The starting design is an antibody Fv that sits against the strands and neighbouring loops of a cadherin domain from human Protocadherin-15.

Target: TMPSYQGYILESAPVGATISDSLNLTSPLRIVALDKDIEDTKDPELHLFLNDYTSVFTVTQTGITRYLTLLQPVDREEQQTYTFSITAFDGVQESEPVIVNIQVMDANDNTPTF

Starting design: VH: QVQLQESGPGLVKPSETLSLTCTVSGFSIKYYNWHWVRQAPGKGLEWLGVIRLGGGTQYNTPFTSRLTISVDTSKNQFSLKLSSVTAADTAVYYCARLRSNVFDHWGQGTLVTVSS VL: EIVLTQSPDFQSVTPKEKVTITCRASQSVRFLLHWYQQKPDQSPKLLIKHASTRDSGIPSRFSGSGSGTDFTLTINSLEAEDAATYYCQQSLQYPLTFGQGTKLEIK

Every structure and outcome here is computed, and nothing has been measured. Numbering is sequential along each chain, and residues without a VH or VL tag belong to the target.

VH Arg52 forms a salt bridge with the target's Asp52 and a hydrogen bond with Tyr53. VH Ser100 lies against Phe49 and hydrogen-bonds to Asn51, Thr87 and Glu94, while VH Arg99 and VL Lys49 both pair with the charge of Glu94. VH Leu53 covers Thr83, Phe84 and Ile99, and the VL loops gather around the target's Thr54.

What happens on changing VH leucine 53 to glutamine? The mutation is predicted to be tolerated, and the starting design remains the incumbent, the best so far. Leucine's packing against Thr83, Phe84 and Ile99 gives way to glancing contact with Ser85 and Ile99. New contacts elsewhere, such as VL Phe31 against Phe49, may offset the loss.

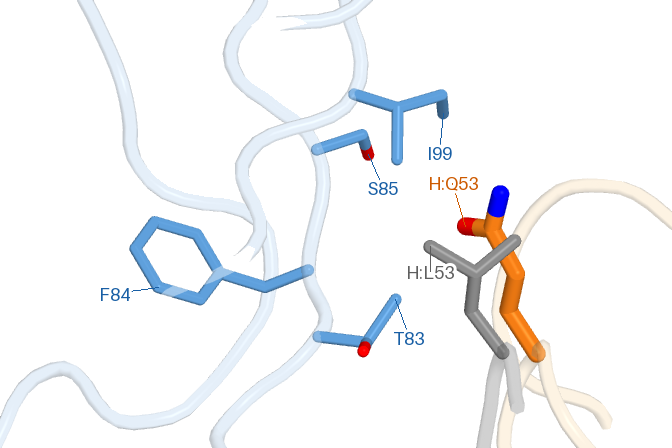
VH leucine 53 to glutamine, with the old side chain gray, the new one orange, and target Thr83, Phe84, Ser85 and Ile99 blue. Dashes in these pictures mark polar contacts in a single prediction; only those that persist from model to model count as bonds in the text.

How does VH tyrosine 31 to leucine fare? The mutant scores level with the incumbent and is not kept. Leucine still rests on Met2 and reaches Pro97, but gives up Ile99 and a backbone hydrogen bond to Ser85. One hydrophobic contact seems to stand in for another.

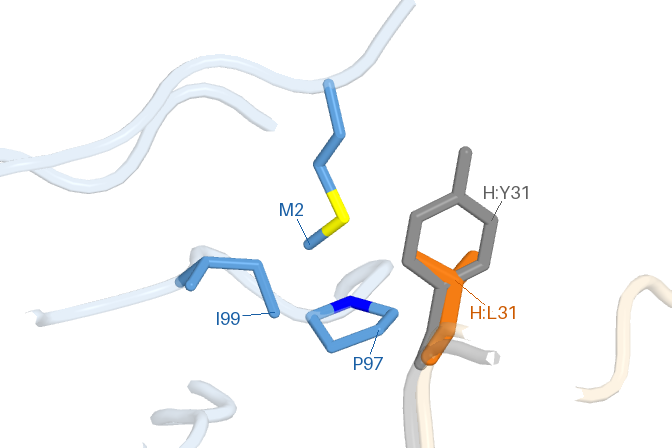
VH tyrosine 31 to leucine, beside target Met2, Pro97 and Ile99.

What about VH glycine 54 to alanine together with VL glutamine 93 to asparagine? Predicted affinity increases slightly, and this mutant becomes the incumbent. Glycine makes no lasting contact, whereas alanine's methyl group meets Thr83, taking over from VH Leu53. The shorter VL amide turns a faint contact with Ser55 into a hydrogen bond, and VL Leu92 also settles against that serine. Either mutation could account for the gain.

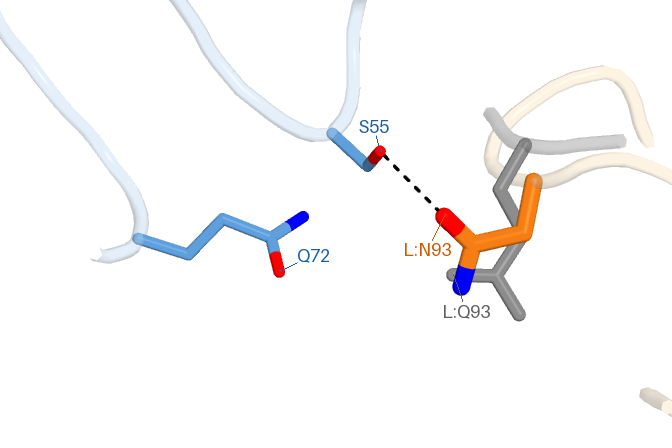
VL glutamine 93 to asparagine, with target Ser55 and Gln72.

What follows from combining VH leucine 53 to isoleucine, VH alanine 54 to glycine and VH arginine 99 to tyrosine? The set is predicted to impair binding and is dropped. Isoleucine keeps Phe84 and Ile99 and picks up Thr83, which glycine hardly reaches. Tyrosine trades the Glu94 salt bridge for packing against Asn51, Thr87 and Pro97, while VH Ser100 loses Phe49 and Thr87. The bulky ring may unsettle its neighbour, though no mutation can be singled out.

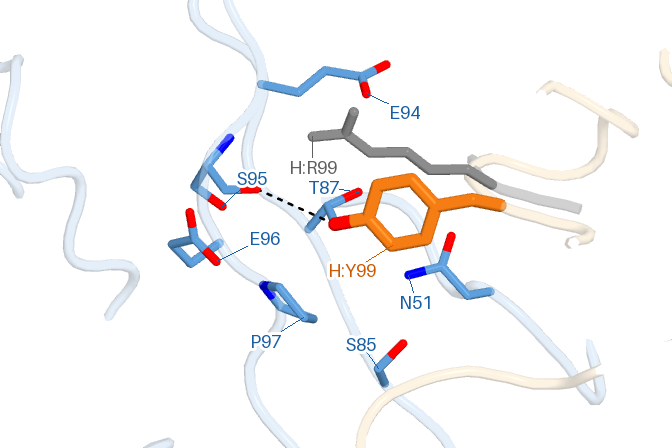
VH arginine 99 to tyrosine, among target residues including Asn51, Thr87, Glu94 and Pro97.

And VH arginine 99 to aspartate, with VL aspartate 55 to glutamate and VL asparagine 93 to valine? This mutant scores below the incumbent, which stays. VH Asp99 puts a negative charge close to Glu94, so repulsion is a plausible cause. Valine also cannot keep the hydrogen bond to Ser55, which may contribute. VL position 55 has no consistent target contact in either form.

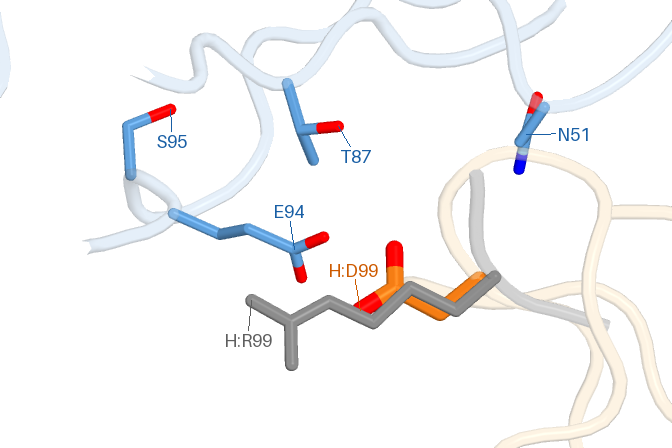
VH arginine 99 to aspartate, near target Asn51, Thr87, Glu94 and Ser95.

What does VH tyrosine 31 to methionine do? Predicted affinity is about the same, so tyrosine stays. The flexible methionine keeps Met2 and adds Pro97, while VL Leu92 loses its packing with Ser55. As with leucine, the contact with Met2 appears not to need an aromatic ring.

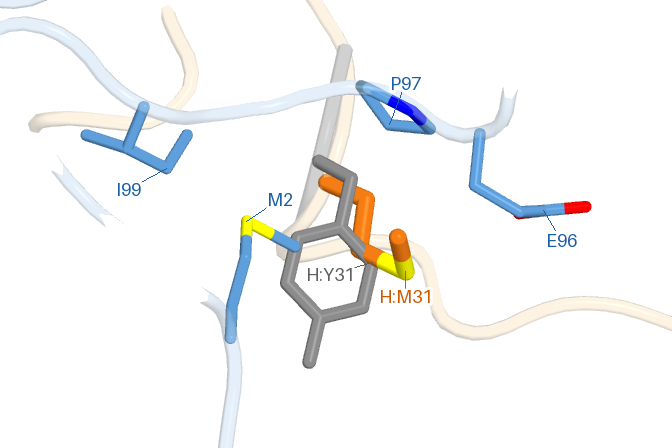
VH tyrosine 31 to methionine, with target Met2, Glu96, Pro97 and Ile99.

How does the design take VH tyrosine 32 to tryptophan plus VH alanine 54 to glutamine? The pair is predicted to be tolerated, without displacing the incumbent. The larger ring holds Pro97 and extends to Thr87, and glutamine meets Thr83 as alanine does. VH Leu53 gains Thr83 but loses Ile99, so the extra bulk seems mostly to redistribute packing.

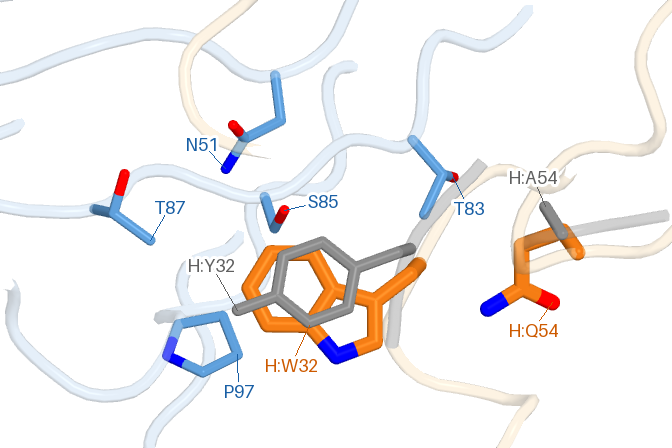
VH tyrosine 32 to tryptophan and VH alanine 54 to glutamine, with target residues including Thr83, Thr87 and Pro97.

What comes of VH leucine 98 to histidine, VH arginine 99 to asparagine and VL leucine 92 to glutamine? The mutant scores on a par with the incumbent and is set aside. Histidine, like leucine, only grazes Asn51, and asparagine gives up arginine's bonds to Glu94 and Ser95. VL Gln92 adds hydrogen bonds to the backbone of Thr54 and Ser55, although VL Asn93 loses its own to Ser55. Either the gains compensate, or the arginine's salt bridge is worth less than it looks.

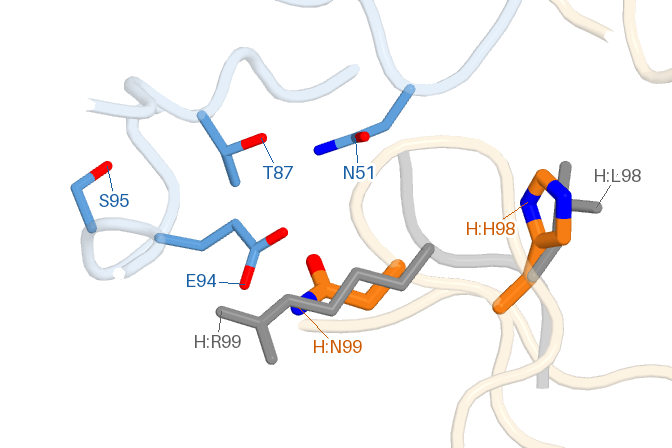
VH arginine 99 to asparagine and VH leucine 98 to histidine, near target Asn51, Thr87, Glu94 and Ser95.

What about VH leucine 98 to glutamine? It is predicted to improve binding, and the mutant becomes the incumbent. Where leucine merely brushes Asn51, the new amide hydrogen-bonds to its backbone, and VH Asn101 shifts its hydrogen bond from the backbone of Leu50 to that of Asn51. Satisfying these polar backbone groups probably explains the gain, which comes even though VH Arg99 loses its salt bridge to Glu94.

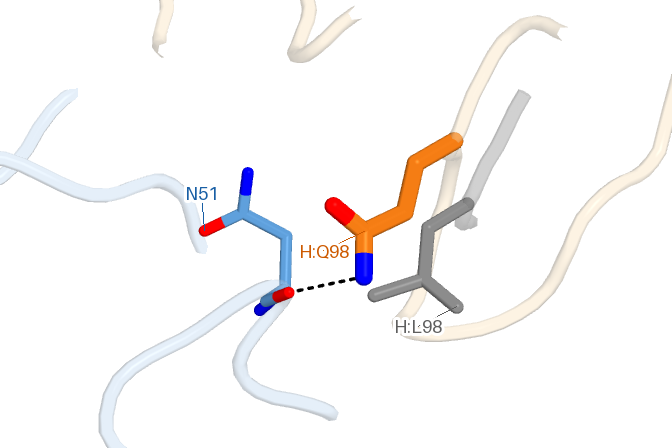
VH leucine 98 to glutamine, beside target Asn51.

Where do VH tyrosine 31 to lysine and VL leucine 92 to asparagine lead? Predicted affinity decreases, and neither is kept. Lysine retains Met2 and adds Pro97 and a salt bridge to Glu96, and VH Arg99 regains its bridge to Glu94. However, VL position 92 exchanges packing against Ser55 for a backbone hydrogen bond, and VL Thr53 leaves Phe89. The contacts do not clearly explain the result, but new charge pairs evidently guarantee nothing.

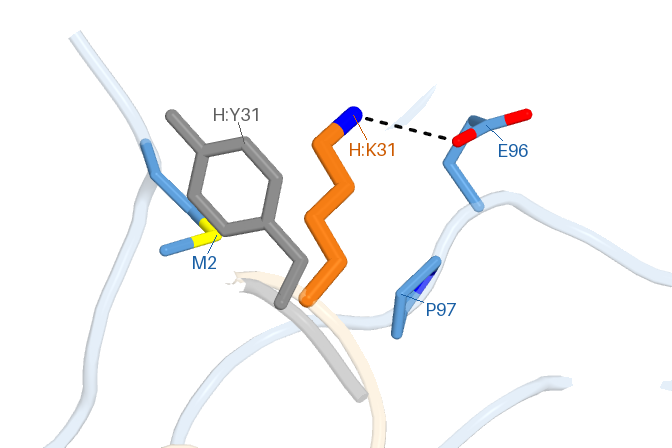
VH tyrosine 31 to lysine, with target Met2, Glu96 and Pro97.

What is the effect of VH lysine 30 to serine with VL leucine 32 to phenylalanine? Predicted affinity is essentially unchanged, and the incumbent stands. VH position 30 has no lasting target contact before or after, and phenylalanine lies against Thr54 as leucine does. VL Leu92 gains packing with Thr54 while VH Leu53 loses Ile99, perhaps an even trade.

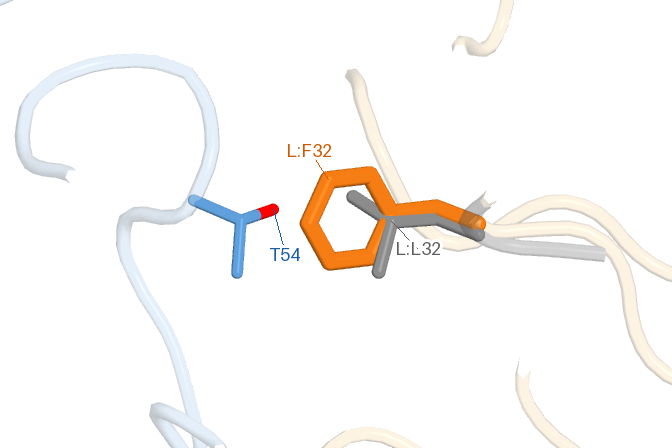
VL leucine 32 to phenylalanine, beside target Thr54.

How about VH arginine 52 to glutamate with VH serine 100 to asparagine? The pair is predicted to be severely damaging and is discarded. The mutant cannot be placed reliably on the target, so only the old contacts offer clues. Arginine engages Asp52 and Tyr53, where glutamate would face a like charge. The small serine fits among Phe49, Thr87 and Glu94, where asparagine may be too large. Either or both could be responsible.

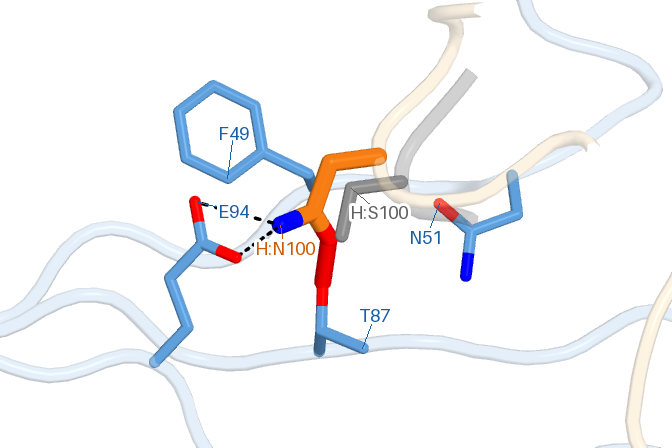
VH serine 100 to asparagine, with target Phe49, Asn51, Thr87 and Glu94.

What happens with VH glycine 56 to asparagine, VL phenylalanine 31 to asparagine and VL leucine 32 to phenylalanine? The combination is predicted to be advantageous and becomes the incumbent. VH Asn56 hydrogen-bonds to Tyr53, where glycine has no regular partner. VL position 31 still makes no stable target contact, VL Phe32 keeps Thr54, and VL Leu92 again gains packing there. Since VL Phe32 brings no gain in its earlier pairing, the new hydrogen bond is a likely contributor, though it is not tested alone.

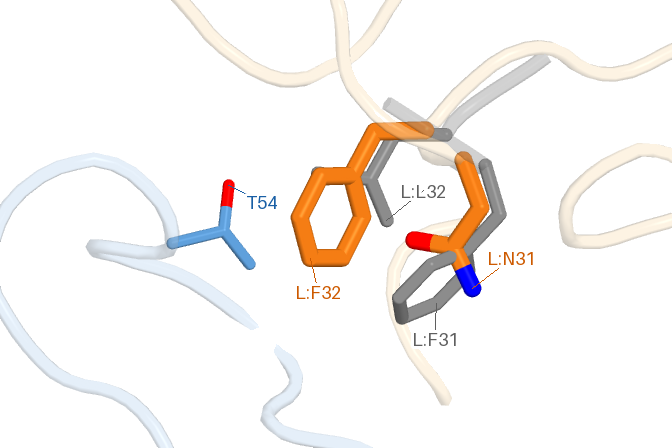
VL leucine 32 to phenylalanine and VL phenylalanine 31 to asparagine, with target Thr54.

What results from VH arginine 52 to aspartate, VH arginine 99 to aspartate and VH serine 100 to aspartate? The mutant scores far below the incumbent and is rejected. Its placement is too uncertain to reveal new contacts. The replaced residues bond to Asn51, Asp52, Tyr53, Thr87, Glu94 and Ser95, and the added carboxylates are probably repelled by this already acidic surface.

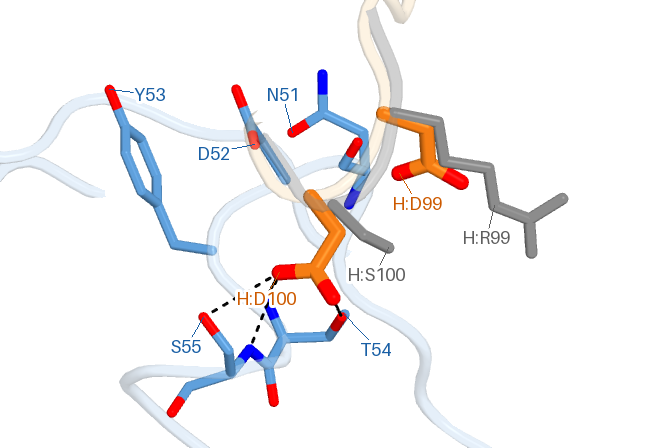
VH serine 100 to aspartate and VH arginine 99 to aspartate, with the old binder overlaid on the new pose beside target Asn51 through Ser55.

The best design overall scores far above the start. It carries VH glycine 54 to alanine, VH glycine 56 to asparagine, VH leucine 98 to glutamine, VL phenylalanine 31 to asparagine, VL leucine 32 to phenylalanine and VL glutamine 93 to asparagine.

Final design: VH: QVQLQESGPGLVKPSETLSLTCTVSGFSIKYYNWHWVRQAPGKGLEWLGVIRLAGNTQYNTPFTSRLTISVDTSKNQFSLKLSSVTAADTAVYYCARQRSNVFDHWGQGTLVTVSS VL: EIVLTQSPDFQSVTPKEKVTITCRASQSVRNFLHWYQQKPDQSPKLLIKHASTRDSGIPSRFSGSGSGTDFTLTINSLEAEDAATYYCQQSLNYPLTFGQGTKLEIK

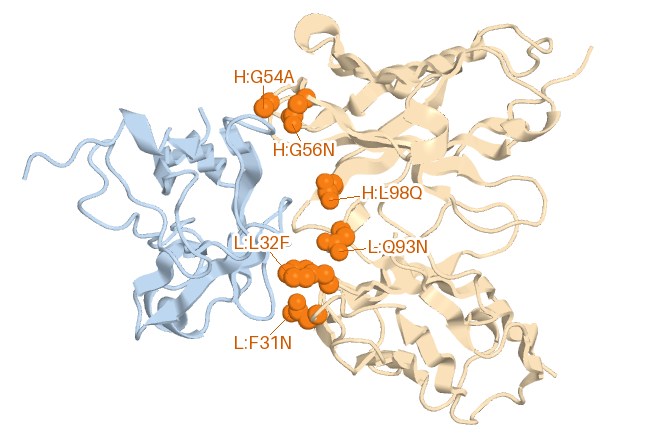
The whole final complex, with the target pale blue, the binder pale orange and side chains that differ from the start as orange spheres.

The predictions favor a binder that supplies well-placed partners to the target's loop from Asn51 to Ser55. That means glutamine at VH 98 and asparagine at VH 101 for the Asn51 backbone, arginine at VH 52 for Asp52 and Tyr53, and probably asparagine at VH 56 for Tyr53. Hydrophobic side chains at VL 32 and VL 92 cover Thr54 and Ser55. Alongside, a small serine at VH 100 reaches Phe49, Thr87 and Glu94, and VL Lys49 balances the charge of Glu94.

The packing positions appear more forgiving: VH 31 accepts tyrosine, leucine or methionine, VH 32 tyrosine or tryptophan, and VH 53 leucine or glutamine, while a side chain at VH 54 that meets Thr83 may help a little. VH 99 need not form a salt bridge, although the mutants with tyrosine or aspartate there score lower. Above all, the predictions argue against placing acidic side chains opposite the target's Asp52 and Glu94, and against giving up VH Arg52 and VH Ser100 together.